A three-helix minibinder against phosphoglycerate mutase

The surface covered by this binder lay mainly along one helix of the 2,3-diphosphoglycerate-dependent phosphoglycerate mutase of Bifidobacterium, and extended onto a second helix and nearby loops. It mixed small nonpolar side chains with polar and charged ones. All structures and binding effects described here were inferred by computation, and none was observed in an experiment.

Target sequence: MLLRHGQTVWSESGQYTGRTNIPLTTVGRAQAVDAGVRLHTAFPNGFRPENIYTSDLKRAVETAELAGFSKHQETTNLEEWDYGRAEGRTREQLNDALGFEWNVWNDGPRVINSELGGTRVEMFDDGTSVTVVNGEGEPIEDAAARTREVIAQAMPALLDGQDVLLVAHAHILRILTSQWLGLPPQFGRNLHLDTAHFCVLGIYKGDHVIYNWNL

Starting binder, 67 residues: SIIERLEELLKNPNLPDDQRNLLRGLLRFLQMFEAEGGHASDADRKAKRYVEDTAEYRIEEYEEQLQ

Computed backbone of the complex, before any changes:
């Protein structure tokens, strides 16, 4: 089971959100509660706490808690893709700054000019703020390797017939799915996952499959 | 209040774990909404209403089940 965190101000604006700890909006918190209702219907026996993994980023932890999964294991291996110099910027802002159409799946974060690097504070309307770090970013293969570690950690429980829940972010869960299927991590670009929606991966007659996507 | 009803229902030892988990999520939302106060948008108030309606439905269902 894969669950994307609820709405944030940056998921609404289209700003790339990697390690910056953007909180859920109030709508995002209600989405997380609603996802809990839908997961309860789909999996009425629930999940064992040792089989619930979350990204350590606040938006994922809060989504897990609001969905009714307060006891869980946090891991940095489920952190969103580190977008480097794209962090906190929209695709339009990046295209304007670069002078060409940048695509995270084709180009990756490391092609972005070091002049867009640095650290800044972004203020929000409610008076809160976040620190945005525009480092080098993470090649997609490193993100894929992290997801393979999570799959390996979860596999014994899955082979024993137990359900596992992963609560994390859009791009990292799409990359994880590509690795589950034995495909290149760039296949993730062909998967769409909305805030507070879930997906069901499984094994069917020895094959790694997608049972349900974006519910 | 709905918060007080959720807290009271969560004290019942006979509540199944899956129902308990659902009620905890509902309660946490309402507690966070109340604690944050300040300027709630129309979207925020609609979201709160959705959670309150969901909580009322589940409270009534589970209280009847436990009788």
């Amino acid at each position: 089971m894969l669950l994307r965190h609820g709405q944030t101000v940056w998921s609404e604006s289209g700003q790339y959100t990697g390690r910056t700890n953007i909180p859920l909006t109030t709508v995002g918190r209600a989405q997380a509660v609603d996802a809990g209702v839908r997961l309860h219907t789909a999996f009425p026996n629930g999940f064992r706490p040792e089989n619930i993994y979350t990204s350590d980023l606040k938006r994922a932890v809060e989504t897990a808690e609001l969905a009714g999964f307060s006891k869980h294991q946090e891991t940095t291996n489920l952190e969103e893709w580190d977008y480097g110099r794209a962090e906190g910027r929209t695709r339009e802002q990046l295209n304007d700054a670069l002078g060409f159409e940048w695509n995270v799946w084709n180009d990756g974060p490391r092609v972005i000019n070091s002049e867009l690097g640095g650290t800044r504070v972004e203020m929000f309307d409610d008076g809160t703020s976040v620190t945005v770090v525009n480092g080098e970013g993470e090649p997609i293969e490193d993100a894929a390797a992290r997801t393979r570690e999570v799959i390996a950690q979860a596999m014994p429980a899955l082979l024993d017939g137990q359900d596992v829940l992963l609560v994390a972010h859009a791009h990292i869960l799409r990359i994880l799915t590509s690795q589950w299927l034995g495909l290149p991590p760039q296949f993730g670009r062909n998967l769409h996952l909305d805030t507070a929606h879930f997906c069901v991966l499984g094994i069917y007659k020895g094959d790694h499959v997608i049972y349900n996507w974006n519910l | 209040s709905i918060i007080e009803r959720l807290e009271e229902l969560l004290k019942n030892p006979n509540l199944p774990d899956d129902q308990r988990n659902l009620l905890r999520g509902l309660l946490r939302f309402l507690q966070m909404f109340e604690a944050e106060g300040g300027h709630a948008s129309d979207a925020d108030r609609k979201a709160k209403r959705y959670v309150e309606d969901t909580a009322e439905y589940r409270i009534e269902e589970y209280e009847e089940q436990l009788q």

The binder met this surface with its second and third helices. In each round, one or more mutations were applied to the working design, meaning the best binder so far, and the variant was compared with it. Mutations always refer to the binder.

Round 1 tested E36S in the second helix, where Glu36 formed a salt bridge with target Arg29. The mutation was predicted to impair binding severely and was dropped. The variant could not be placed reliably on the target. Serine is short and uncharged, so loss of the charge pairing was the likely cause.

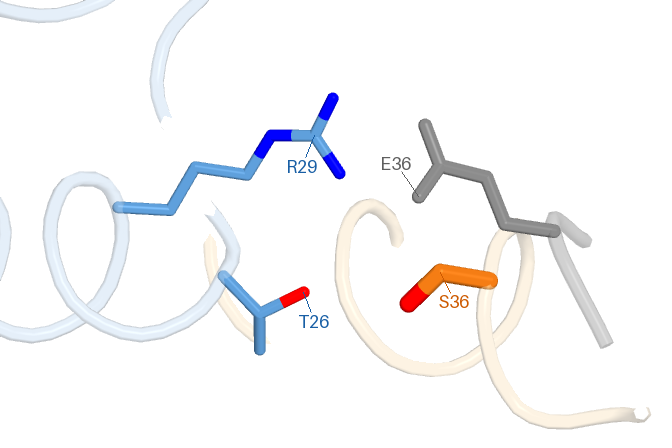
E36S near target Thr26 and Arg29, overlaid on the earlier pose, with the old side chain in gray, the new one in orange and target residues in blue. These views use one predicted model apiece and draw its polar contacts as dashes; the text goes by what most predictions agree on, which may be fewer bonds.

Round 2 combined D18I+N21T+R28K+F33G along the second helix. Asp18 had hydrogen-bonded to target His40, Asn21 had touched target Gly68, Arg28 had met target Glu65 and Leu66, and Phe33 had covered target Thr26. Predicted binding was greatly impaired, and the set was discarded. Ile18 touched target His40 and Pro44, Thr21 took over the hydrogen bond, and Lys28 preserved a salt bridge to target Glu65. However, neither Gly33 nor the binder's Phe29 now reached target Thr26. That loss, or glycine's tendency to loosen a helix, may have been responsible, although neither was isolated.

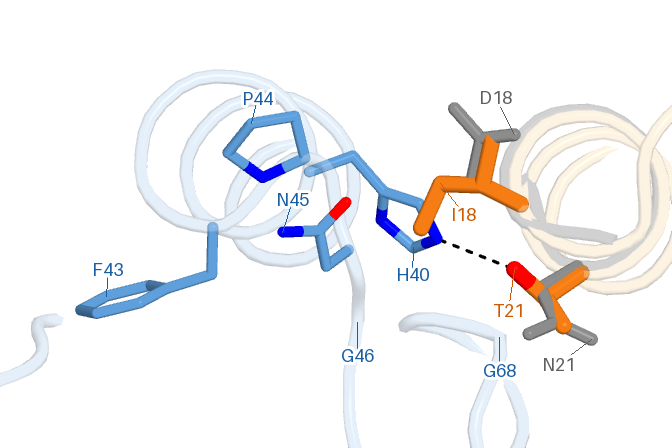
D18I and N21T with target His40, Pro44, Gly68 and neighbouring residues.

Round 3 introduced R58Y in the third helix, where Arg58 only grazed target Val37. This was predicted to improve binding, and the variant became the working design. Tyr58 rested against the valine, probably because a broad aromatic ring covers a nonpolar side chain better than a flexible, charged arginine does.

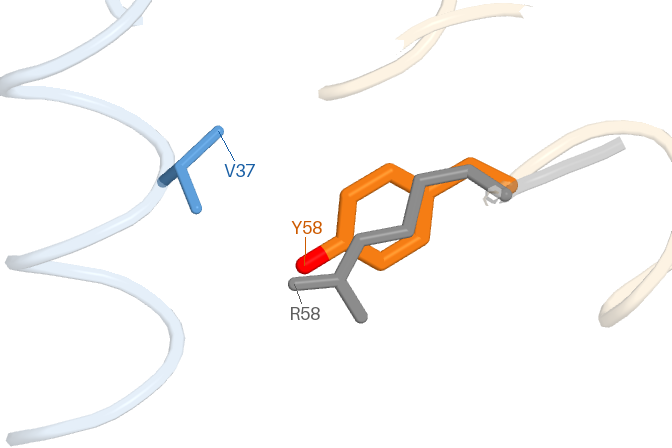
R58Y beside target Val37.

In round 4, L22V shortened a second-helix leucine that lay against target Val37 and His40. A large impairment of binding was predicted, so leucine stayed. Val22 still touched the histidine but no longer reached target Val37, and the binder shifted on the surface. Leucine's extra length appeared necessary to span these residues.

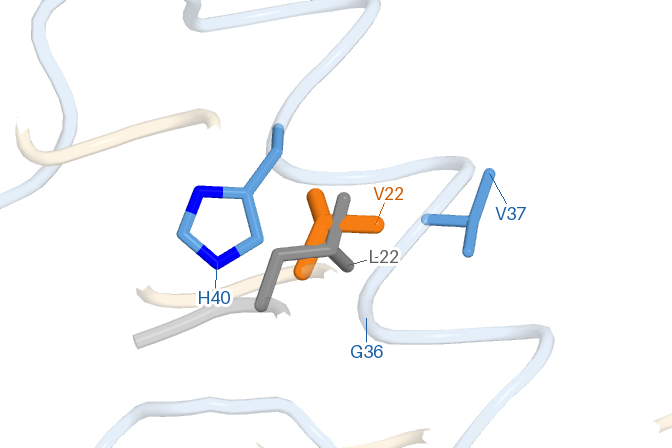
L22V with target Gly36, Val37 and His40.

Round 5 made M32L in the second helix, where Met32 leaned on target Arg29. Predicted binding was essentially unchanged, and the mutation was not adopted. Leu32 made the same contact, suggesting that another nonpolar side chain could serve here. The binder's Ala47 lost contact with target Val27 at no evident net cost.

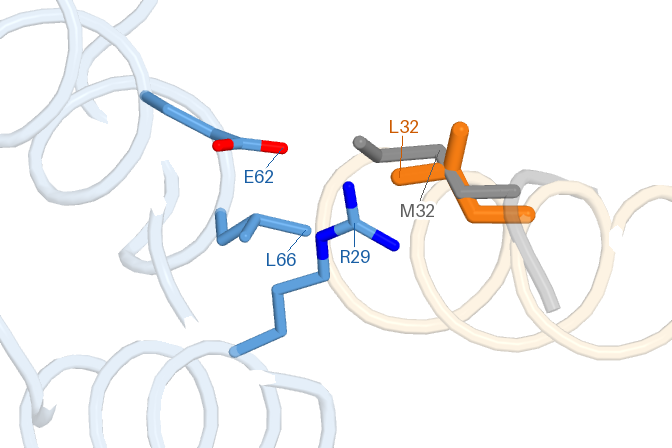
M32L with target Arg29, Glu62 and Leu66.

Round 6 tried A47V, enlarging the third-helix alanine that touched target Val27. It was predicted to impair binding sharply and was rejected. Val47 met target Thr26 instead, while the binder's Tyr50 lost its packing against target Asp34. The branched side chain may have disturbed the seating of the third helix.

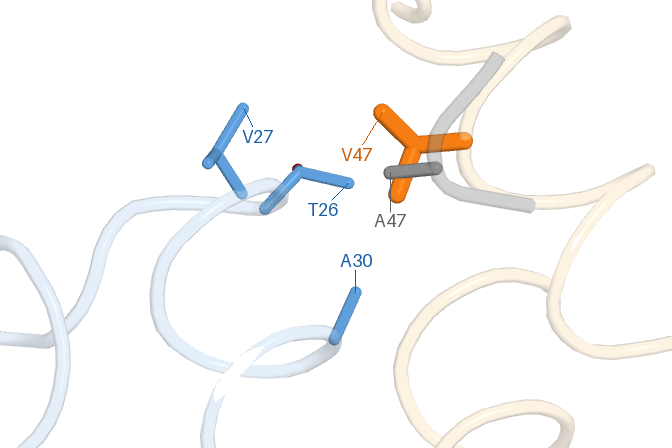
A47V with target Thr26, Val27 and Ala30.

Round 7 tested F29W in the middle of the second helix, where Phe29 lay among target Thr26, Arg29, Ala30 and Val33. Modelled binding was severely impaired, and phenylalanine was retained. No dependable bound arrangement emerged, so the new contacts were unknown. Tryptophan's larger ring system plausibly did not fit the space.

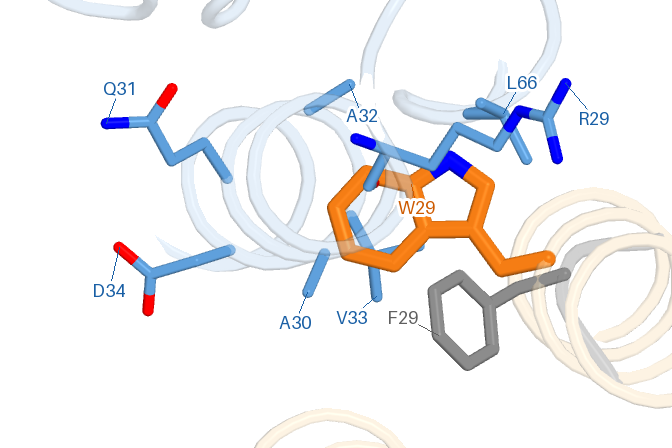
F29W overlaid on the earlier pose, with target Arg29 through Asp34 and Leu66.

Round 8 brought together I3M+D18P+N21G+M32I. Ile3, in the first helix, had no lasting target contact. In the second helix, Asp18 by now only brushed target His40 and Pro44, Asn21 touched target Gly68, and Met32 lay against target Arg29. The combination was predicted to improve binding, and all four mutations joined Tyr58 in the working design. Pro18 settled against the target loop at Asn45 and Gly46, Gly21 just skimmed target Gly68, and Ile32 kept the arginine contact. Met3 stayed off the interface, and the binder's Ala47 lost touch with target Val27. A rigid proline near the start of the helix may have suited the loop, but the gain could not be assigned to one mutation.

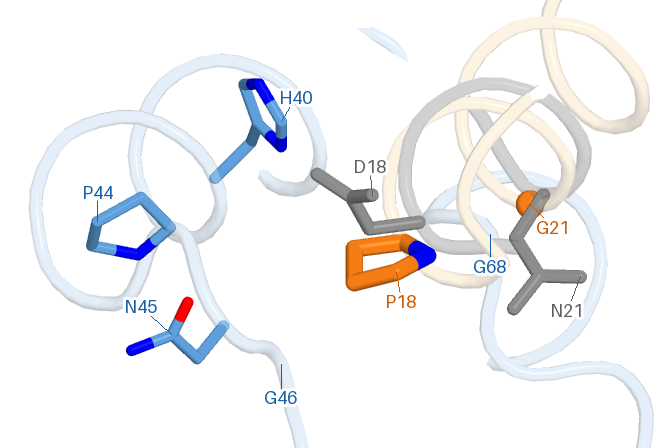
D18P and N21G with target His40, Pro44, Asn45, Gly46 and Gly68.

Round 9 applied R28E+F29R+E36Y+D44N. Arg28 had touched target Leu66, and Phe29 had filled its site around target Ala30 and Val33. Glu36 had paired with target Arg29 and hydrogen-bonded to target Thr26, which Asp44 of the third helix also touched. The set was predicted to impair binding heavily and was abandoned. The variant had no trustworthy placement. Putting a positive charge near target Arg29 while removing its acidic partner was a plausible cause.

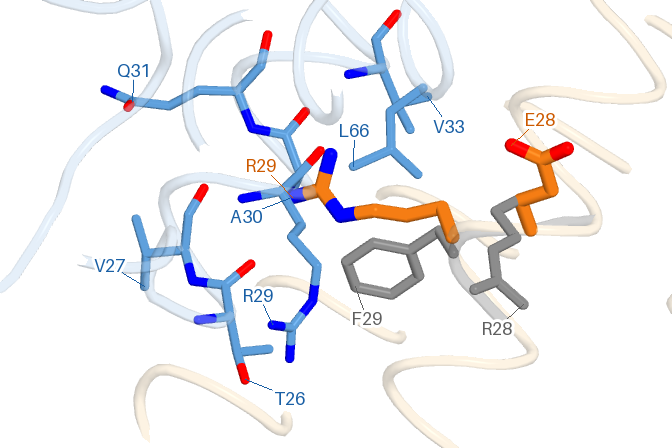
F29R and R28E overlaid on the earlier pose, with target residues including Thr26, Arg29, Val33 and Leu66.

In round 10, P18V replaced the proline that lay against target Asn45 and Gly46. Binding was predicted to stay about the same, and Pro18 remained. Val18 touched only the asparagine, which suggested that neither the proline ring nor the contact with target Gly46 was essential.

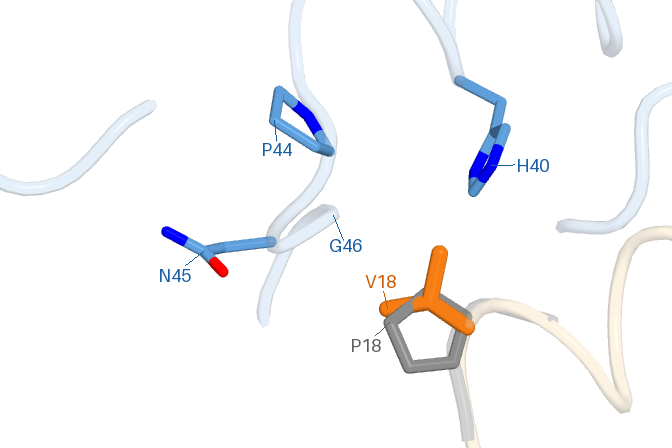
P18V with target His40, Pro44, Asn45 and Gly46.

Round 11 lengthened the third-helix aspartate beside target Thr26 through D44E. No appreciable change in binding was predicted, so Asp44 was kept. Glu44 held the contact and added a hydrogen bond to the threonine. Such a bond may gain little when it competes with water and restrains a more flexible side chain.

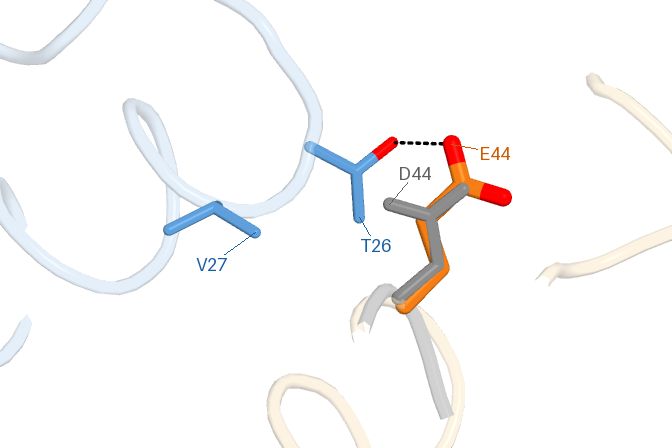
D44E with target Thr26 and Val27.

Round 12 combined E36M+A43P+Y50A+Y58F. Glu36 had made its polar links to target Thr26 and Arg29. In the third helix, Ala43 had grazed target Val27, Tyr50 had hydrogen-bonded to target Asp34, and Tyr58 had covered target Val37. Together the mutations were predicted to impair binding, and none was kept. Met36 scarcely reached target Thr26, Ala50 left the interface, and the binder's Val51 lost target Val33. Pro43 and Phe58 behaved like their predecessors, so the missing polar links at binder positions 36 and 50 were the likelier explanation.

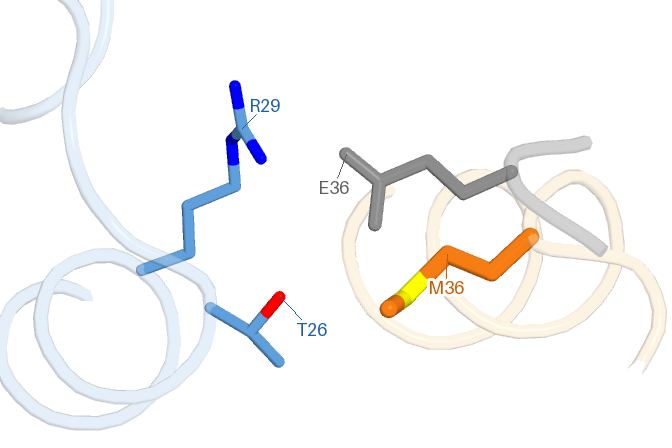
E36M with target Thr26 and Arg29.

Round 13 tested L9V+N12D+R28L+K46E. Arg28 touched target Leu66, whereas Leu9 in the first helix, Asn12 in a loop and Lys46 in the third helix had no persistent target contacts. Predicted binding held roughly level, and the working design stood. Leu28 lay against target Glu65 and Leu66, and the other new residues stayed clear. Binder position 28 therefore seemed not to require a positive charge.

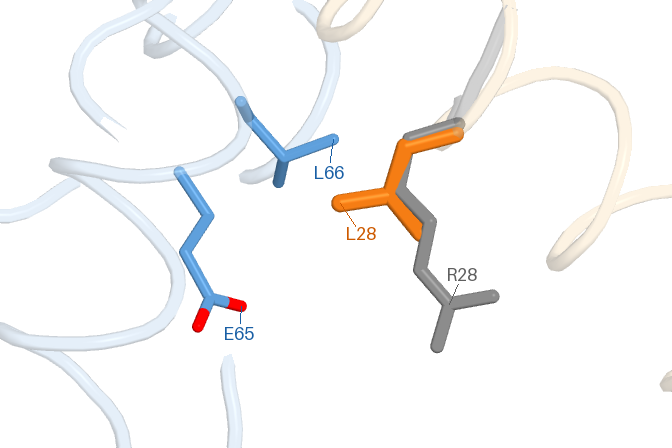
R28L with target Glu65 and Leu66.

Round 14 made L22I+L26F+F29D+D44A. Leu22 had spanned target Val37 and His40, Leu26 and Phe29 in the same helix had shared target Val33, and Asp44 had touched target Thr26. A severe impairment of binding was predicted, and the variant was set aside. Its position on the target could not be established. Burying aspartate in place of phenylalanine would probably be costly, though reshaping the leucines could also have contributed.

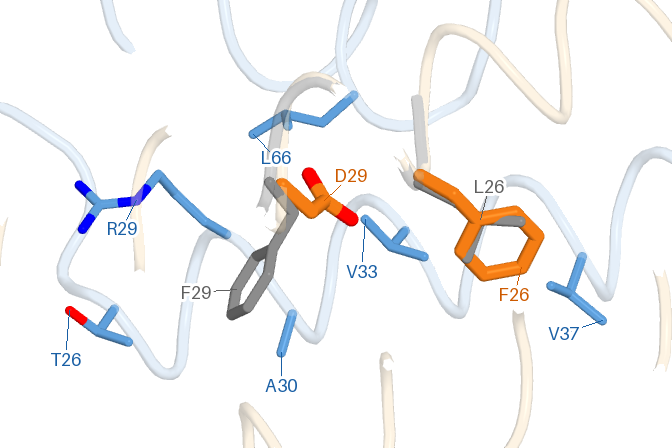
F29D and L26F overlaid on the earlier pose, with target Thr26, Arg29, Ala30, Val33, Val37 and Leu66.

Round 15 tried F29Q alone, replacing the ring that contacted target Thr26, Arg29, Ala30 and Val33. It was predicted to impair binding greatly and was not carried forward. Gln29 reached only target Arg29 and Val33, and the binder's Val51 lost its contact with that valine. A slender, polar amide seemed a poor substitute for a flat nonpolar ring.

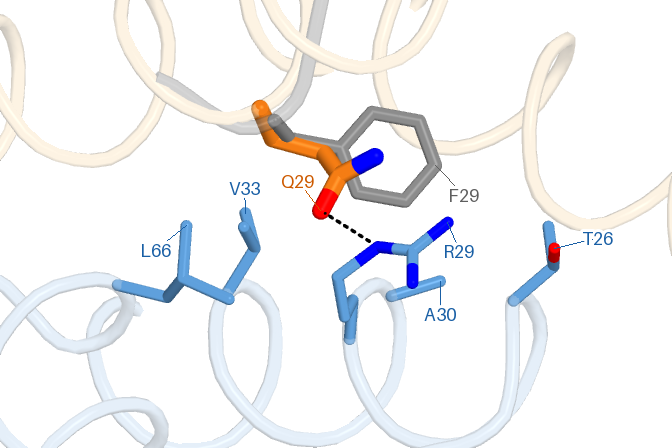
F29Q with target Thr26, Arg29, Ala30, Val33 and Leu66.

In round 16, F29L put leucine into the same site around target Ala30. Predicted binding was impaired, though less heavily than with glutamine, and Phe29 stayed. Leu29 kept and lost the same contacts as Gln29, and the binder's Val51 again parted from target Val33. Leucine's nonpolar character probably softened the loss without supplying the ring's shape.

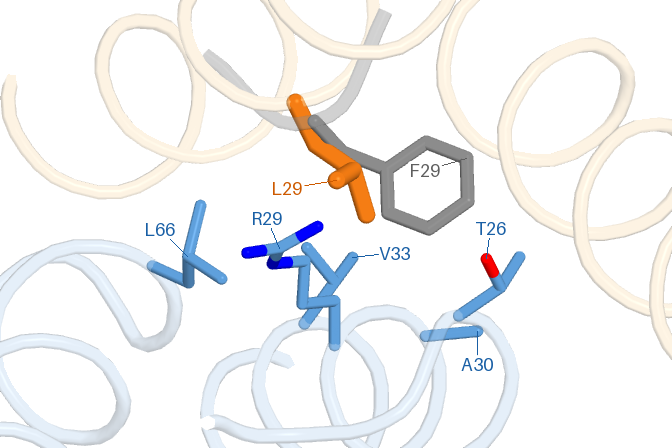
F29L with target Thr26, Arg29, Ala30, Val33 and Leu66.

Round 17 tested K46E by itself, at a third-helix lysine with no regular target partner. The charge reversal left predicted binding much as before and was not retained. Glu46 also stayed away from the target, consistent with round 13.

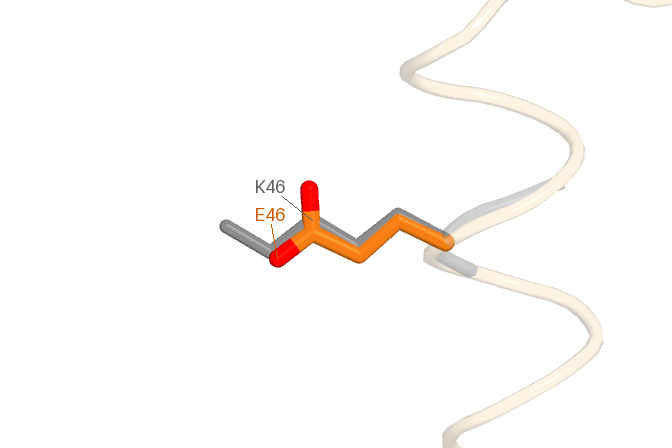
K46E, with no target residue close enough to be drawn.

Round 18 made E63R near the end of the third helix, where Glu63 lay outside the interface. Binding was predicted to be essentially unaffected, and the working design was kept. Arg63 found no stable partner either, which probably explained why its charge mattered little.

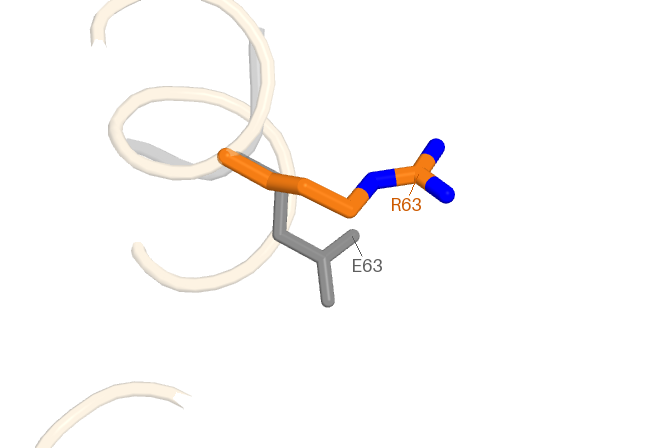
E63R, with no target residue near enough to appear.

The best design overall was the one from round 8, carrying I3M+D18P+N21G+M32I+R58Y. Its predicted binding was far better than that of the starting binder, and its interface was modelled with confidence.

Final binder: SIMERLEELLKNPNLPDPQRGLLRGLLRFLQIFEAEGGHASDADRKAKRYVEDTAEYYIEEYEEQLQ

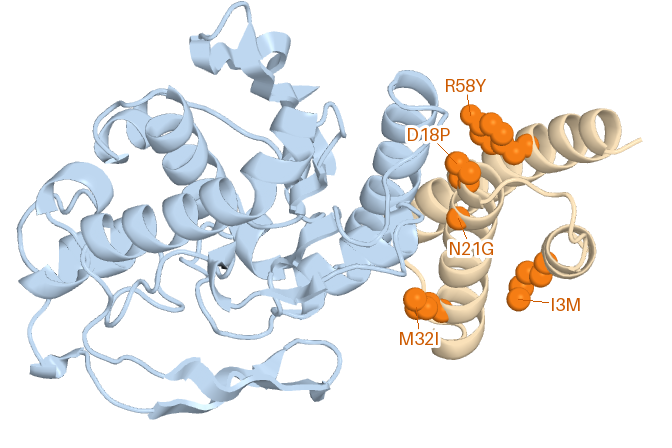
The whole final complex, with the target in pale blue, the binder in pale orange and side chains that differ from the start as orange spheres.

The predictions favored a closely fitted nonpolar strip along the target helix. At its centre, binder position 29 needed phenylalanine over target Ala30 and Val33, since larger, smaller and polar replacements all fared worse. The binder's Leu22 supplied the reach to target Val37 and His40, and tyrosine at position 58 covered that valine better than arginine. Binder Leu26, Phe33 and Val51 completed the strip, although none was tested alone.

Around this strip, the predictions favored binder Glu36 opposite target Arg29. Hydrogen bonds from binder Tyr50 to target Asp34 and from binder Tyr62 to target His40 were also present, but their separate worth was unknown. Binder positions 18, 28, 32 and 44 accepted some alternatives, and charge at 46 and 63 made little difference. The changes to avoid, by these predictions, were replacing the binder's Phe29, shortening Leu22, removing the acid at position 36 and crowding position 47 with a branched side chain.